# Editing a nanobody against a 2Fe-2S protein

The target, a 2Fe-2S iron-sulfur cluster binding domain-containing protein from Pseudomonadota: MPTVVYVQPDGTREEIQVPVGYSVMEGATMNGIAGIEAECGGACSCATCHAYIDPAWADRLPEMEDIEDAMLDSANERRETSRLTCQISVTEELDGLTVTVVPPY

The starting nanobody: QVQLQESGGGLVQPGGSLRLSCAASGSTDNIDAMGWYRQVPGKERELVATIADEGPPMFADSARGRFTISRGNAKNTVYLQMNNLKPEDTAVYYCWSRKAGRYLSYTWGQGTQVTVSS

Here is the predicted structure of the unmutated complex.
């Protein structure tokens, strides 16, 4: 079962097992990870599931779709490594994926 | 677009049971996961249970062992069987669905109230 690592702004690491077929956002909300929210339901209609992808993993993710890119422009503190975690499906190849939580406000 | 219709909520005594149902209509061909969130006023939504086309059903710790989740034969209906209900299960329960495609698209239902009280 793949493990996703959620890094809090203070550097605390939370390692969560997330089954294949679920999104990084779903793993976070199932396990009460602070700072990743599904307020809008994850249809790229808000940026509450925003996180920074660890650079070691960025090349392994699917390319960002135009709708995700546009929504990230309204996100708090967007960076080059920004993604919406509702758009990242966990796979066996992503075992160990590390993301840094970005508070939505 | 997908439309979701919840049913089965209501008032029940502690220790009782309820079965929630949710039917998806509209463009349902690519729904690859369905599930339930709940929300107590003033608190963040809690993912309660989810079932995807692949992988096992997932449950929050608060629901594990008491709730079961299943899909109908056509995979556009999801059921939540809630047993041994407790007052802390009181919340609005929202059905959700996930459509796969070029991007993942989530749809929420309007919610159904579950109240567990003597």
């Amino acid at each position: 079962m793949p493990t996703v690592v959620y890094v809090q702004p203070d550097g605390t690491r939370e390692e969560i097992q997330v089954p294949v077929g679920y999104s990084v956002m779903e793993g976070a909300t199932m396990n009460g990870i602070a700072g990743i929210e599904a307020e809008c339901g994850g249809a790229c209609s808000c940026a509450t599931c925003h996180a920074y992808i660890d650079p070691a993993w960025a090349d392994r993710l699917p390319e960002m779709e135009d709708i995700e890119d546009a929504m990230l422009d309204s996100a708090n503190e967007r960076r080059e490594t920004s993604r919406l975690t509702c758009q990242i499906s966990v796979t066996e190849e992503l075992d160990g994926l590390t993301v840094t939580v970005v508070p939505p406000y | 677009q997908v439309q979701l219709q919840e049913s089965g909520g209501g008032l029940v005594q502690p220790g009782g049971s309820l079965r929630l149902s949710c039917a998806a209509s509209g463009s349902t061909d690519n729904i690859d996961a369905m599930g339930w969130y709940r929300q107590v006023p003033g608190k963040e939504r809690e993912l309660v249970a989810t079932i995807a086309d692949e992988g096992p059903p997932m449950f929050a710790d608060s629901a594990r062992g008491r709730f079961t989740i299943s899909r109908g034969n056509a995979k556009n209906t999801v059921y939540l069987q809630m047993n041994n209900l407790k007052p802390e299960d009181t919340a609005v329960y929202y059905c959700w669905s996930r459509k796969a495609g070029r991007y993942l698209s989530y749809t929420w239902g309007q919610g159904t109230q579950v109240t567990v009280s003597s």

The target site includes the Pro19–Ser23 loop, a helix carrying Glu26, Thr29 and Met30, the Gly41–Cys44 loop, and a patch around Glu65, Ile67 and Gln87. The binder meets it with its CDR2 and CDR3 loops and framework. Numbering is sequential along each chain, not an antibody scheme.

All complexes here are modeled, so structures and binding outcomes are predictions, not measurements. Each variant edits the running best, initially the starting nanobody, and is compared with it.

## P56L/P57N/L104I/Y106K

Problem: Would you keep this variant or drop it?

Solution: Drop it; predicted binding suffers greatly, and no reliable pose emerges. In the running best, CDR2's Pro56 rests on target Pro19, while CDR3's Tyr106 hydrogen-bonds to target Ser23 and Glu26. Losing that ring or the prolines' rigidity may be responsible.

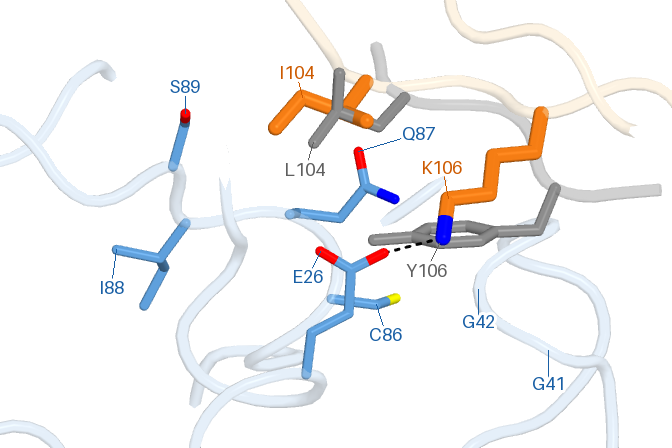
Y106K and L104I near target Glu26, Gly41 and Gln87, with old side chains gray, new ones orange and target residues blue. Dashes in these pictures mark polar contacts in a single prediction; the text goes by what most predictions agree on, which may be fewer bonds.

## W96N/R102V/Y103Q/Y106W

Problem: Does this variant improve binding to the target?

Solution: No, it is a predicted regression, with uncertain placement. These CDR3 edits remove Trp96, which lies against target Glu26, and Tyr103, which covers target Ile67. Valine also cannot reproduce Arg102's salt bridge to target Glu65.

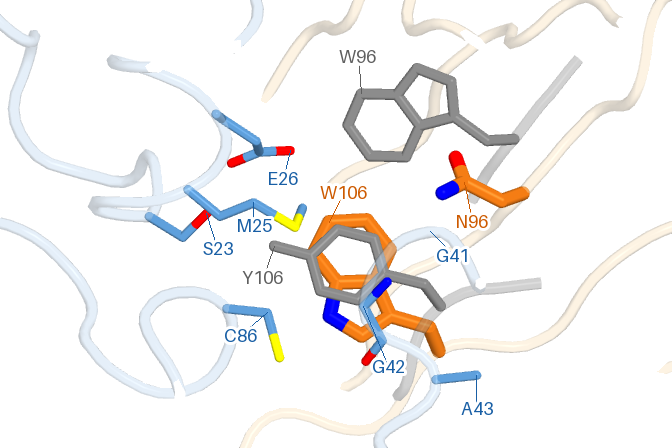
Y106W and W96N near target Ser23, Met25 and Glu26.

## L104Q

Problem: Does this variant weaken or strengthen association with the target?

Solution: Neither, as modeled, so Leu104 stays. Glutamine preserves this CDR3 position's backbone hydrogen bond with target Gln87, packs against that residue and hydrogen-bonds to target Ser89. The new polar contact may merely repay the cost of shedding water.

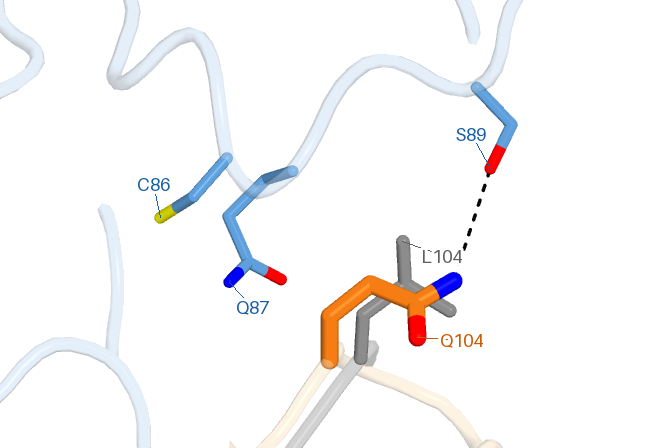
L104Q beside target Cys86, Gln87 and Ser89.

## I51Y/E54V/M58I/R98Y

Problem: Is this variant worth keeping?

Solution: No; computed binding falls sharply, leaving no dependable pose. CDR3's Arg98 normally forms a salt bridge with target Glu26 and hydrogen-bonds to the target's Gly21 backbone. Losing its charge is a plausible cause, though the CDR2 edits could contribute.

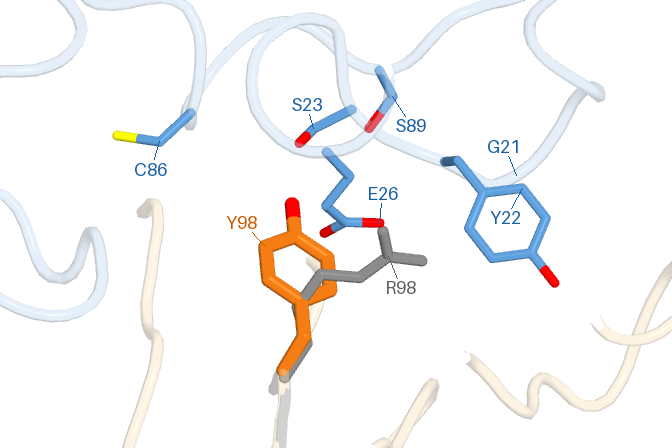
R98Y, overlaid on the earlier pose, near target Gly21 and Glu26.

## D29E

Problem: Does this variant represent an improvement?

Solution: No; predicted binding is neither better nor worse, and Asp29 stays. Neither acidic side chain holds a lasting contact with the target from this CDR1 position.

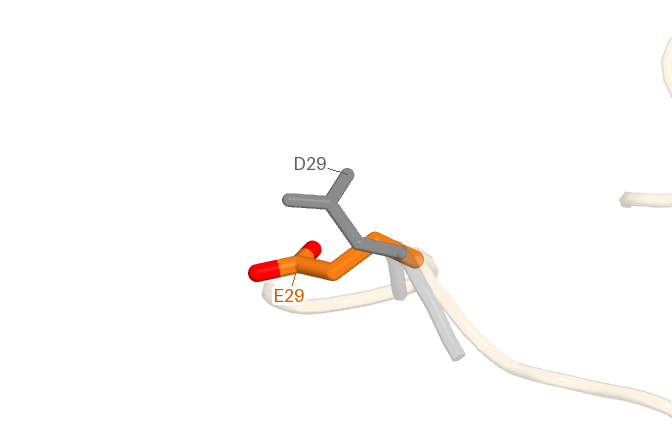
D29E, with no target residue close enough to draw.

## M58L

Problem: Does this variant loosen or tighten the association?

Solution: It is predicted to do neither, so Met58 remains. Both hydrophobic side chains reach from CDR2 to target Pro19, Tyr22 and Met30, suggesting that this nonpolar patch does not need methionine specifically.

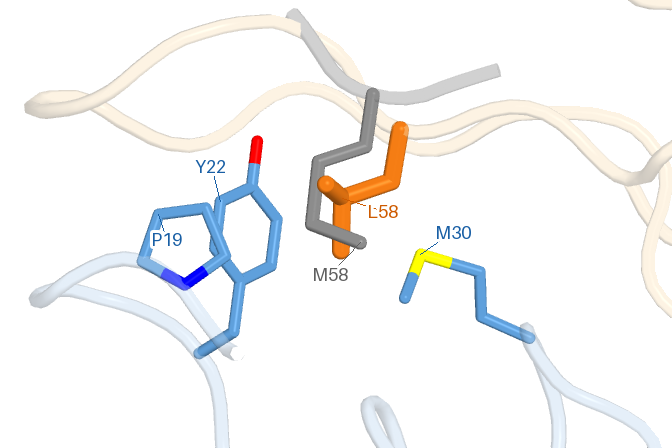
M58L against target Pro19, Tyr22 and Met30.

## A52R/E54Y/P56Y/Y106E

Problem: Would you keep this variant or drop it?

Solution: Drop it; modeled binding is far poorer and the pose unresolved. CDR2's Ala52, which touches target Tyr22, becomes long and charged. In CDR3, glutamate replaces a tyrosine bonded to target Glu26, inviting repulsion.

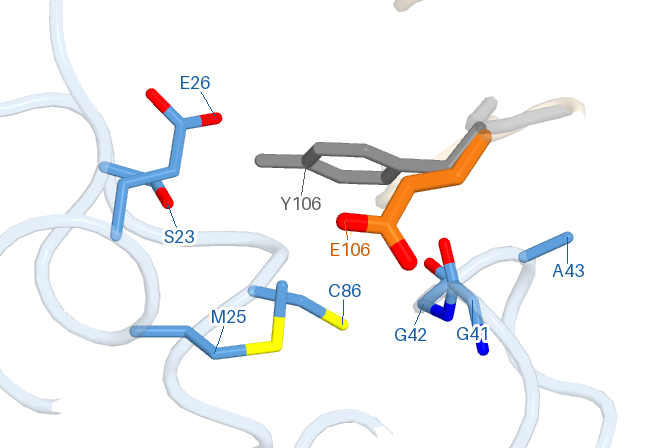
Y106E, overlaid on the earlier pose, near target Ser23 and Glu26.

## E54D/R98L/Y103I/Y106P

Problem: Does this variant bind the target better?

Solution: No, the prediction is a large regression, without a trustworthy pose. Leucine and proline cannot supply the side-chain bonds that Arg98 and Tyr106 make to target Glu26. Proline may also distort CDR3.

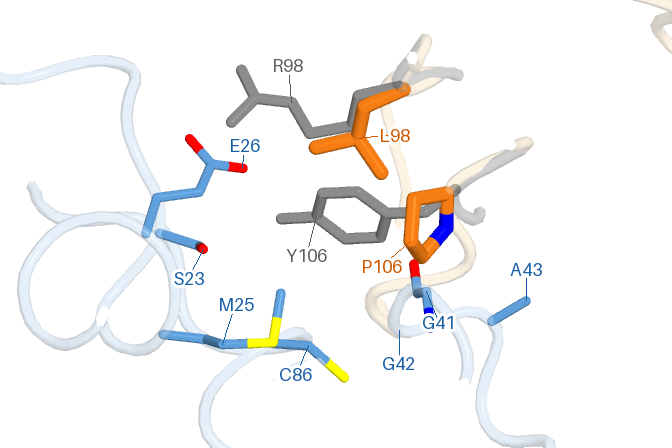
Y106P and R98L, overlaid on the earlier pose, near target Met25 and Glu26.

## E54I/M58W/F59W/Y103M

Problem: Does this variant weaken or strengthen the association?

Solution: Neither, by prediction, and the running best stands. In CDR2, Trp58 extends methionine's contacts to target Val18, Glu26 and Gly27, while Ile54 and Trp59 remain peripheral. CDR3's Met103 reaches beyond target Ile67 to Cys44, Glu65, Glu68 and Gln87. Broader contact evidently need not bring a gain.

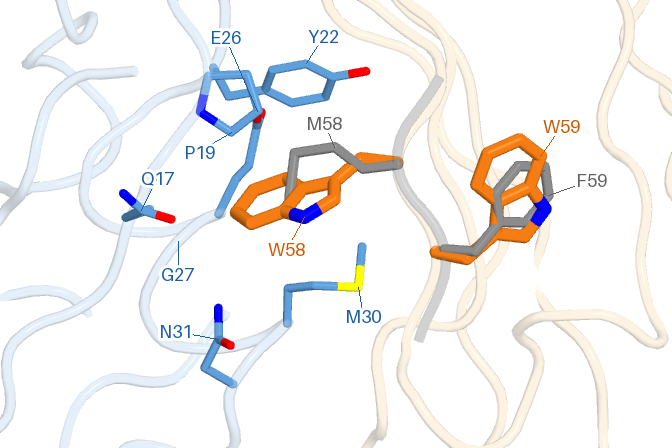
M58W and F59W near target Pro19, Tyr22 and Met30.

## M58V/R98H/L104H/Y106N

Problem: Should this variant be kept or dropped?

Solution: Dropped; expected binding suffers badly, and no pose is convincing. Histidine, shorter and mostly neutral, probably cannot replace Arg98 opposite target Glu26. Val58 and Asn106 also offer less packing surface than their predecessors.

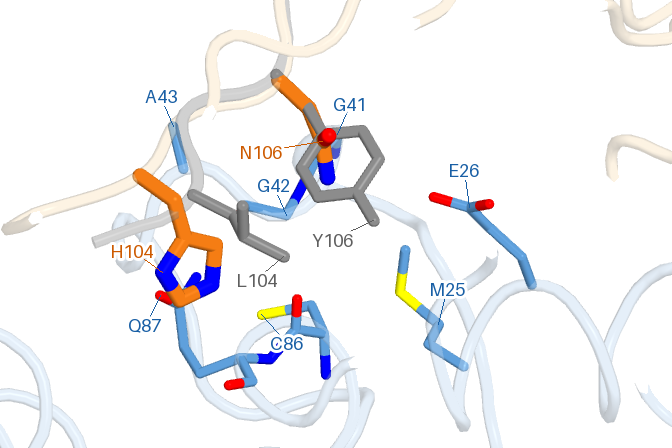
Y106N and L104H, overlaid on the earlier pose, near target Glu26 and Gln87.

## A52R/R98Q/L104M/Y106E

Problem: Is this variant an improvement?

Solution: No, it is a steep predicted regression, with doubtful placement. Removing Arg98's positive charge while adding a negative one at binder position 106 likely makes CDR3 a poor match for target Glu26.

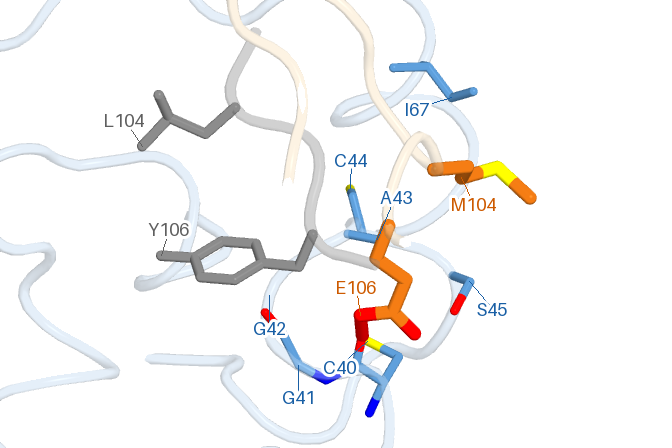
Y106E and L104M near target Cys40–Ser45 and Ile67.

## N30G

Problem: Does this variant weaken or strengthen the association?

Solution: Neither in the model, so Asn30 stays. This CDR1 position has no persistent target contact with or without its side chain.

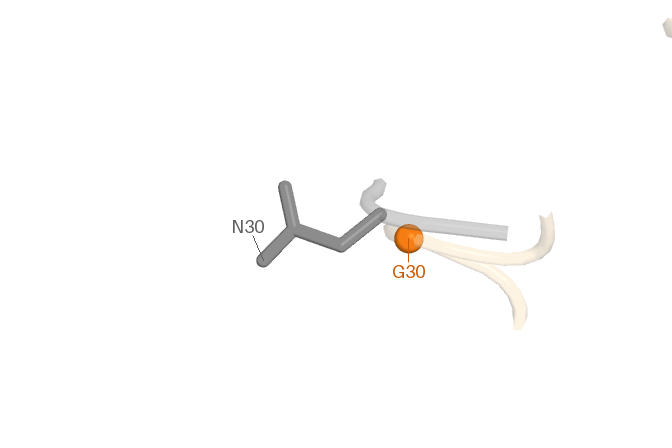
N30G, with no target residue within drawing range.

## T50A/Y103F/S105Y/Y106H

Problem: Would you keep this variant or drop it?

Solution: Keep it; predicted binding improves, making it the running best. In CDR3, Tyr103's contact with target Ile67 broadens under phenylalanine to include Cys44, Glu65, Glu68, Met71 and Gln87. Tyr105 covers target Cys44 and Ile67, whereas serine only grazes target Ala43. His106 still meets target Gly41 and Gly42 but gives up tyrosine's hydrogen bonds, which are therefore dispensable here.

CDR2's Ala50 stays against target Tyr22 and adds a backbone hydrogen bond with it, and framework Leu47 gains one with target Thr29. Aromatic packing around target Ile67 may drive the gain, but no edit is isolated.

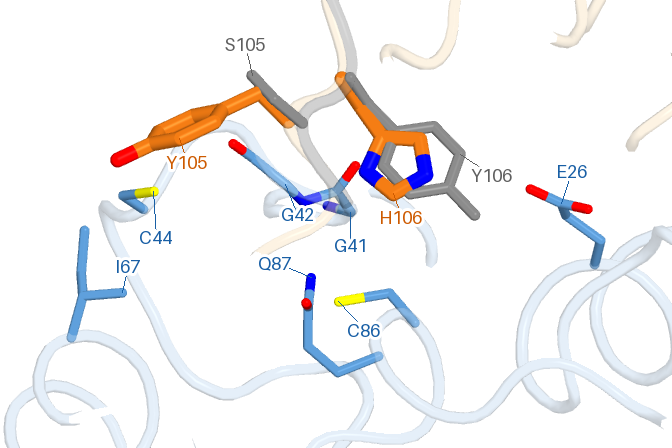
Y106H and S105Y near target Gly42, Cys44 and Ile67.

## P57V

Problem: Does this variant represent an improvement?

Solution: Yes, a predicted improvement, and it becomes the running best. Proline and valine both merely brush target Tyr22, so local contacts do not explain it. Elsewhere, framework Glu44 gains a hydrogen bond to the target's Gly35 backbone, and His106 leaves target Gly41. Freeing the CDR2 backbone may let the binder settle differently.

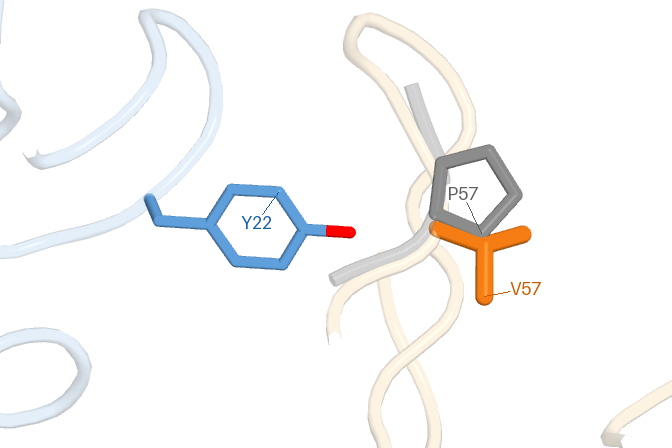
P57V beside target Tyr22.

## A52S/F59L/R102K/F103Y

Problem: Does this variant weaken or strengthen the association?

Solution: It greatly weakens the modeled association and is discarded. Ser52 and Leu59 keep their predecessors' contacts, and Lys102 retains the salt bridge to target Glu65. Tyr103, however, holds only target Ile67, losing Glu65, Glu68, Met71 and Gln87. Its hydroxyl may fit poorly there, though binder Glu44 also loses its bond to target Gly35.

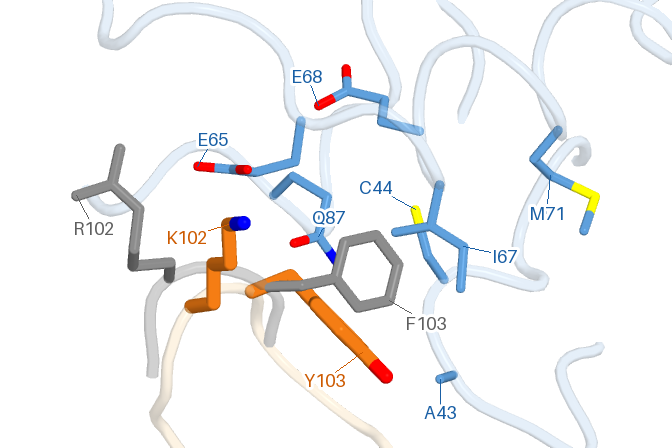
F103Y and R102K near target Glu65, Ile67 and Met71.

## A52L/G55T/M58H/Y105E

Problem: Is this variant one to keep?

Solution: No; predicted binding drops steeply, with no settled pose. Polar histidine replaces Met58 against target Pro19, Tyr22 and Met30, and glutamate replaces Tyr105 against target Ile67. Either could spoil nonpolar packing, while Thr55 may strain CDR2.

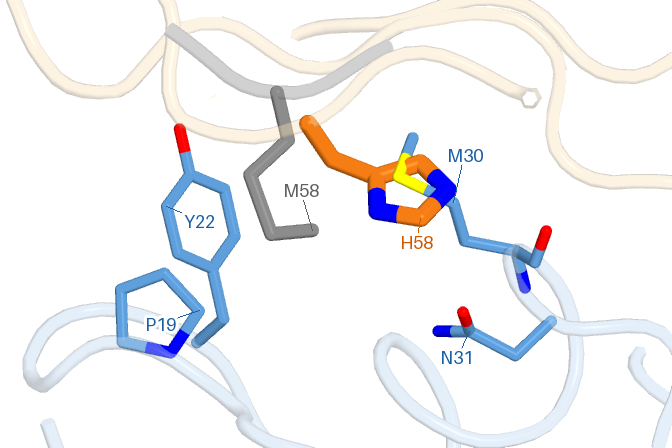
M58H, overlaid on the earlier pose, near target Pro19, Tyr22 and Met30.

## I51T/A52L/E54G/L104S

Problem: Does this variant improve binding?

Solution: Yes, computed binding improves, and this becomes the running best. In CDR2, Leu52 keeps alanine's contacts with target Tyr22 and adds packing on Gly21, so A52L is tolerated in this company. Thr51 stays marginal, and Gly54 gives up glutamate's faint contacts, perhaps usefully removing negative charge near an acidic target. CDR3's Ser104 stops packing on target Gln87 but keeps the backbone hydrogen bond. The credit is shared.

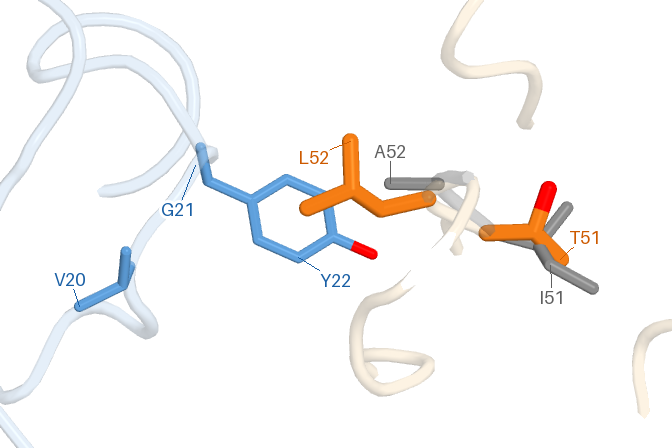
A52L and I51T near target Val20, Gly21 and Tyr22.

## P56H/V57W/R98G/H106Q

Problem: Does this variant loosen or tighten the association?

Solution: It loosens it severely in the prediction, leaving the pose uncertain, and is rejected. Glycine erases Arg98's links to target Gly21 and Glu26. The edits also replace Pro56, which rests on target Pro19, and His106, now against target Cys86, so the cause is not isolated.

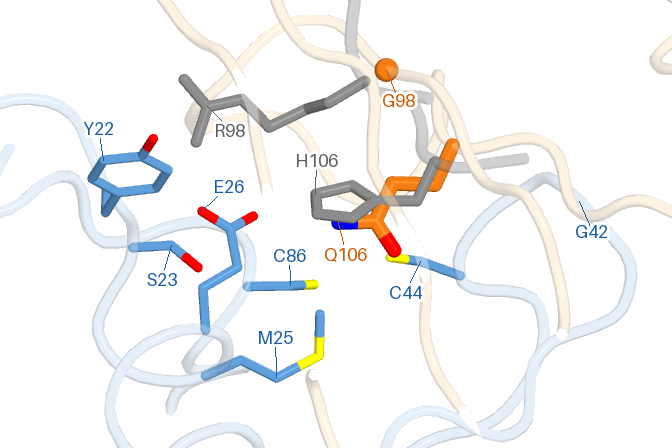
H106Q and R98G, overlaid on the earlier pose, near target Glu26 and Cys86.

## V57I/F103W/S104D/Y105E

Problem: Would you keep this variant or drop it?

Solution: Drop it; predicted binding suffers greatly. Ile57 remains peripheral, and Trp103 gains a hydrogen bond to target Glu65 but loses Met71. Asp104 forfeits the backbone bond with target Gln87, while Glu105 abandons tyrosine's packing on target Ala43 and Ile67. Adjacent negative charges probably suit this acidic surface poorly.

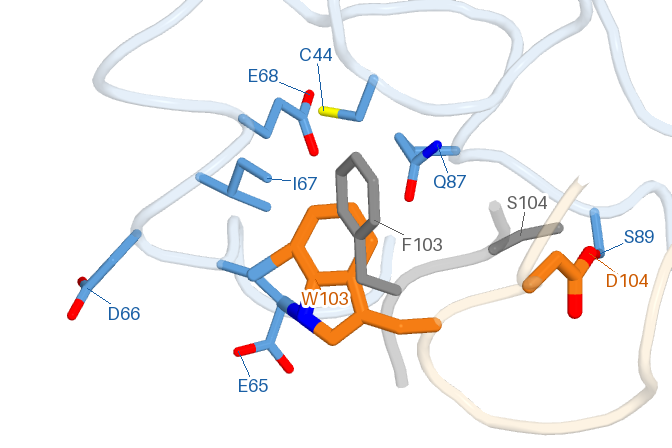
F103W and S104D near target Glu65, Ile67 and Gln87.

## The resulting design

The overall best carries T50A/I51T/A52L/E54G/P57V/Y103F/L104S/S105Y/Y106H. It is predicted to bind far better than the start, with a confidently modeled interface.

Its sequence: QVQLQESGGGLVQPGGSLRLSCAASGSTDNIDAMGWYRQVPGKERELVAATLDGGPVMFADSARGRFTISRGNAKNTVYLQMNNLKPEDTAVYYCWSRKAGRFSYHTWGQGTQVTVSS

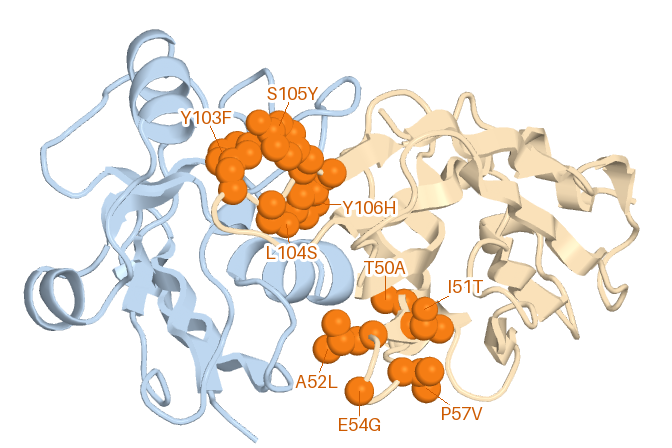
The final complex, with the target pale blue, the binder pale orange and side chains that differ from the start as orange spheres.

## What this target wants

The predictions favor positive charge opposite the target's glutamates: binder Arg98 at Glu26 and Arg102 at Glu65. Every variant replacing Arg98 fares far worse, although each carries other edits.

They also favor aromatic packing around target Ile67, from binder Phe103 and Tyr105. Binder position 104 contributes a backbone bond to target Gln87 with leucine, glutamine or serine. At binder position 106, histidine is the only replacement for tyrosine seen in an improved variant.

Around target Pro19, Tyr22 and Met30, the models favor nonpolar binder residues: Ala50, Leu52, Pro56 and methionine or leucine at 58. Val57 helps, apparently indirectly. Binder Tyr37 and Leu47 hold target Thr29, Trp96 meets target Glu26, and Trp108 covers target Ala38 and Cys40.

The predictions argue against acidic residues at binder positions 104–106, losing Arg98, and returning Phe103 to tyrosine, though all this evidence comes from combined edits. The tested CDR1 edits, away from the interface, offer no predicted gain.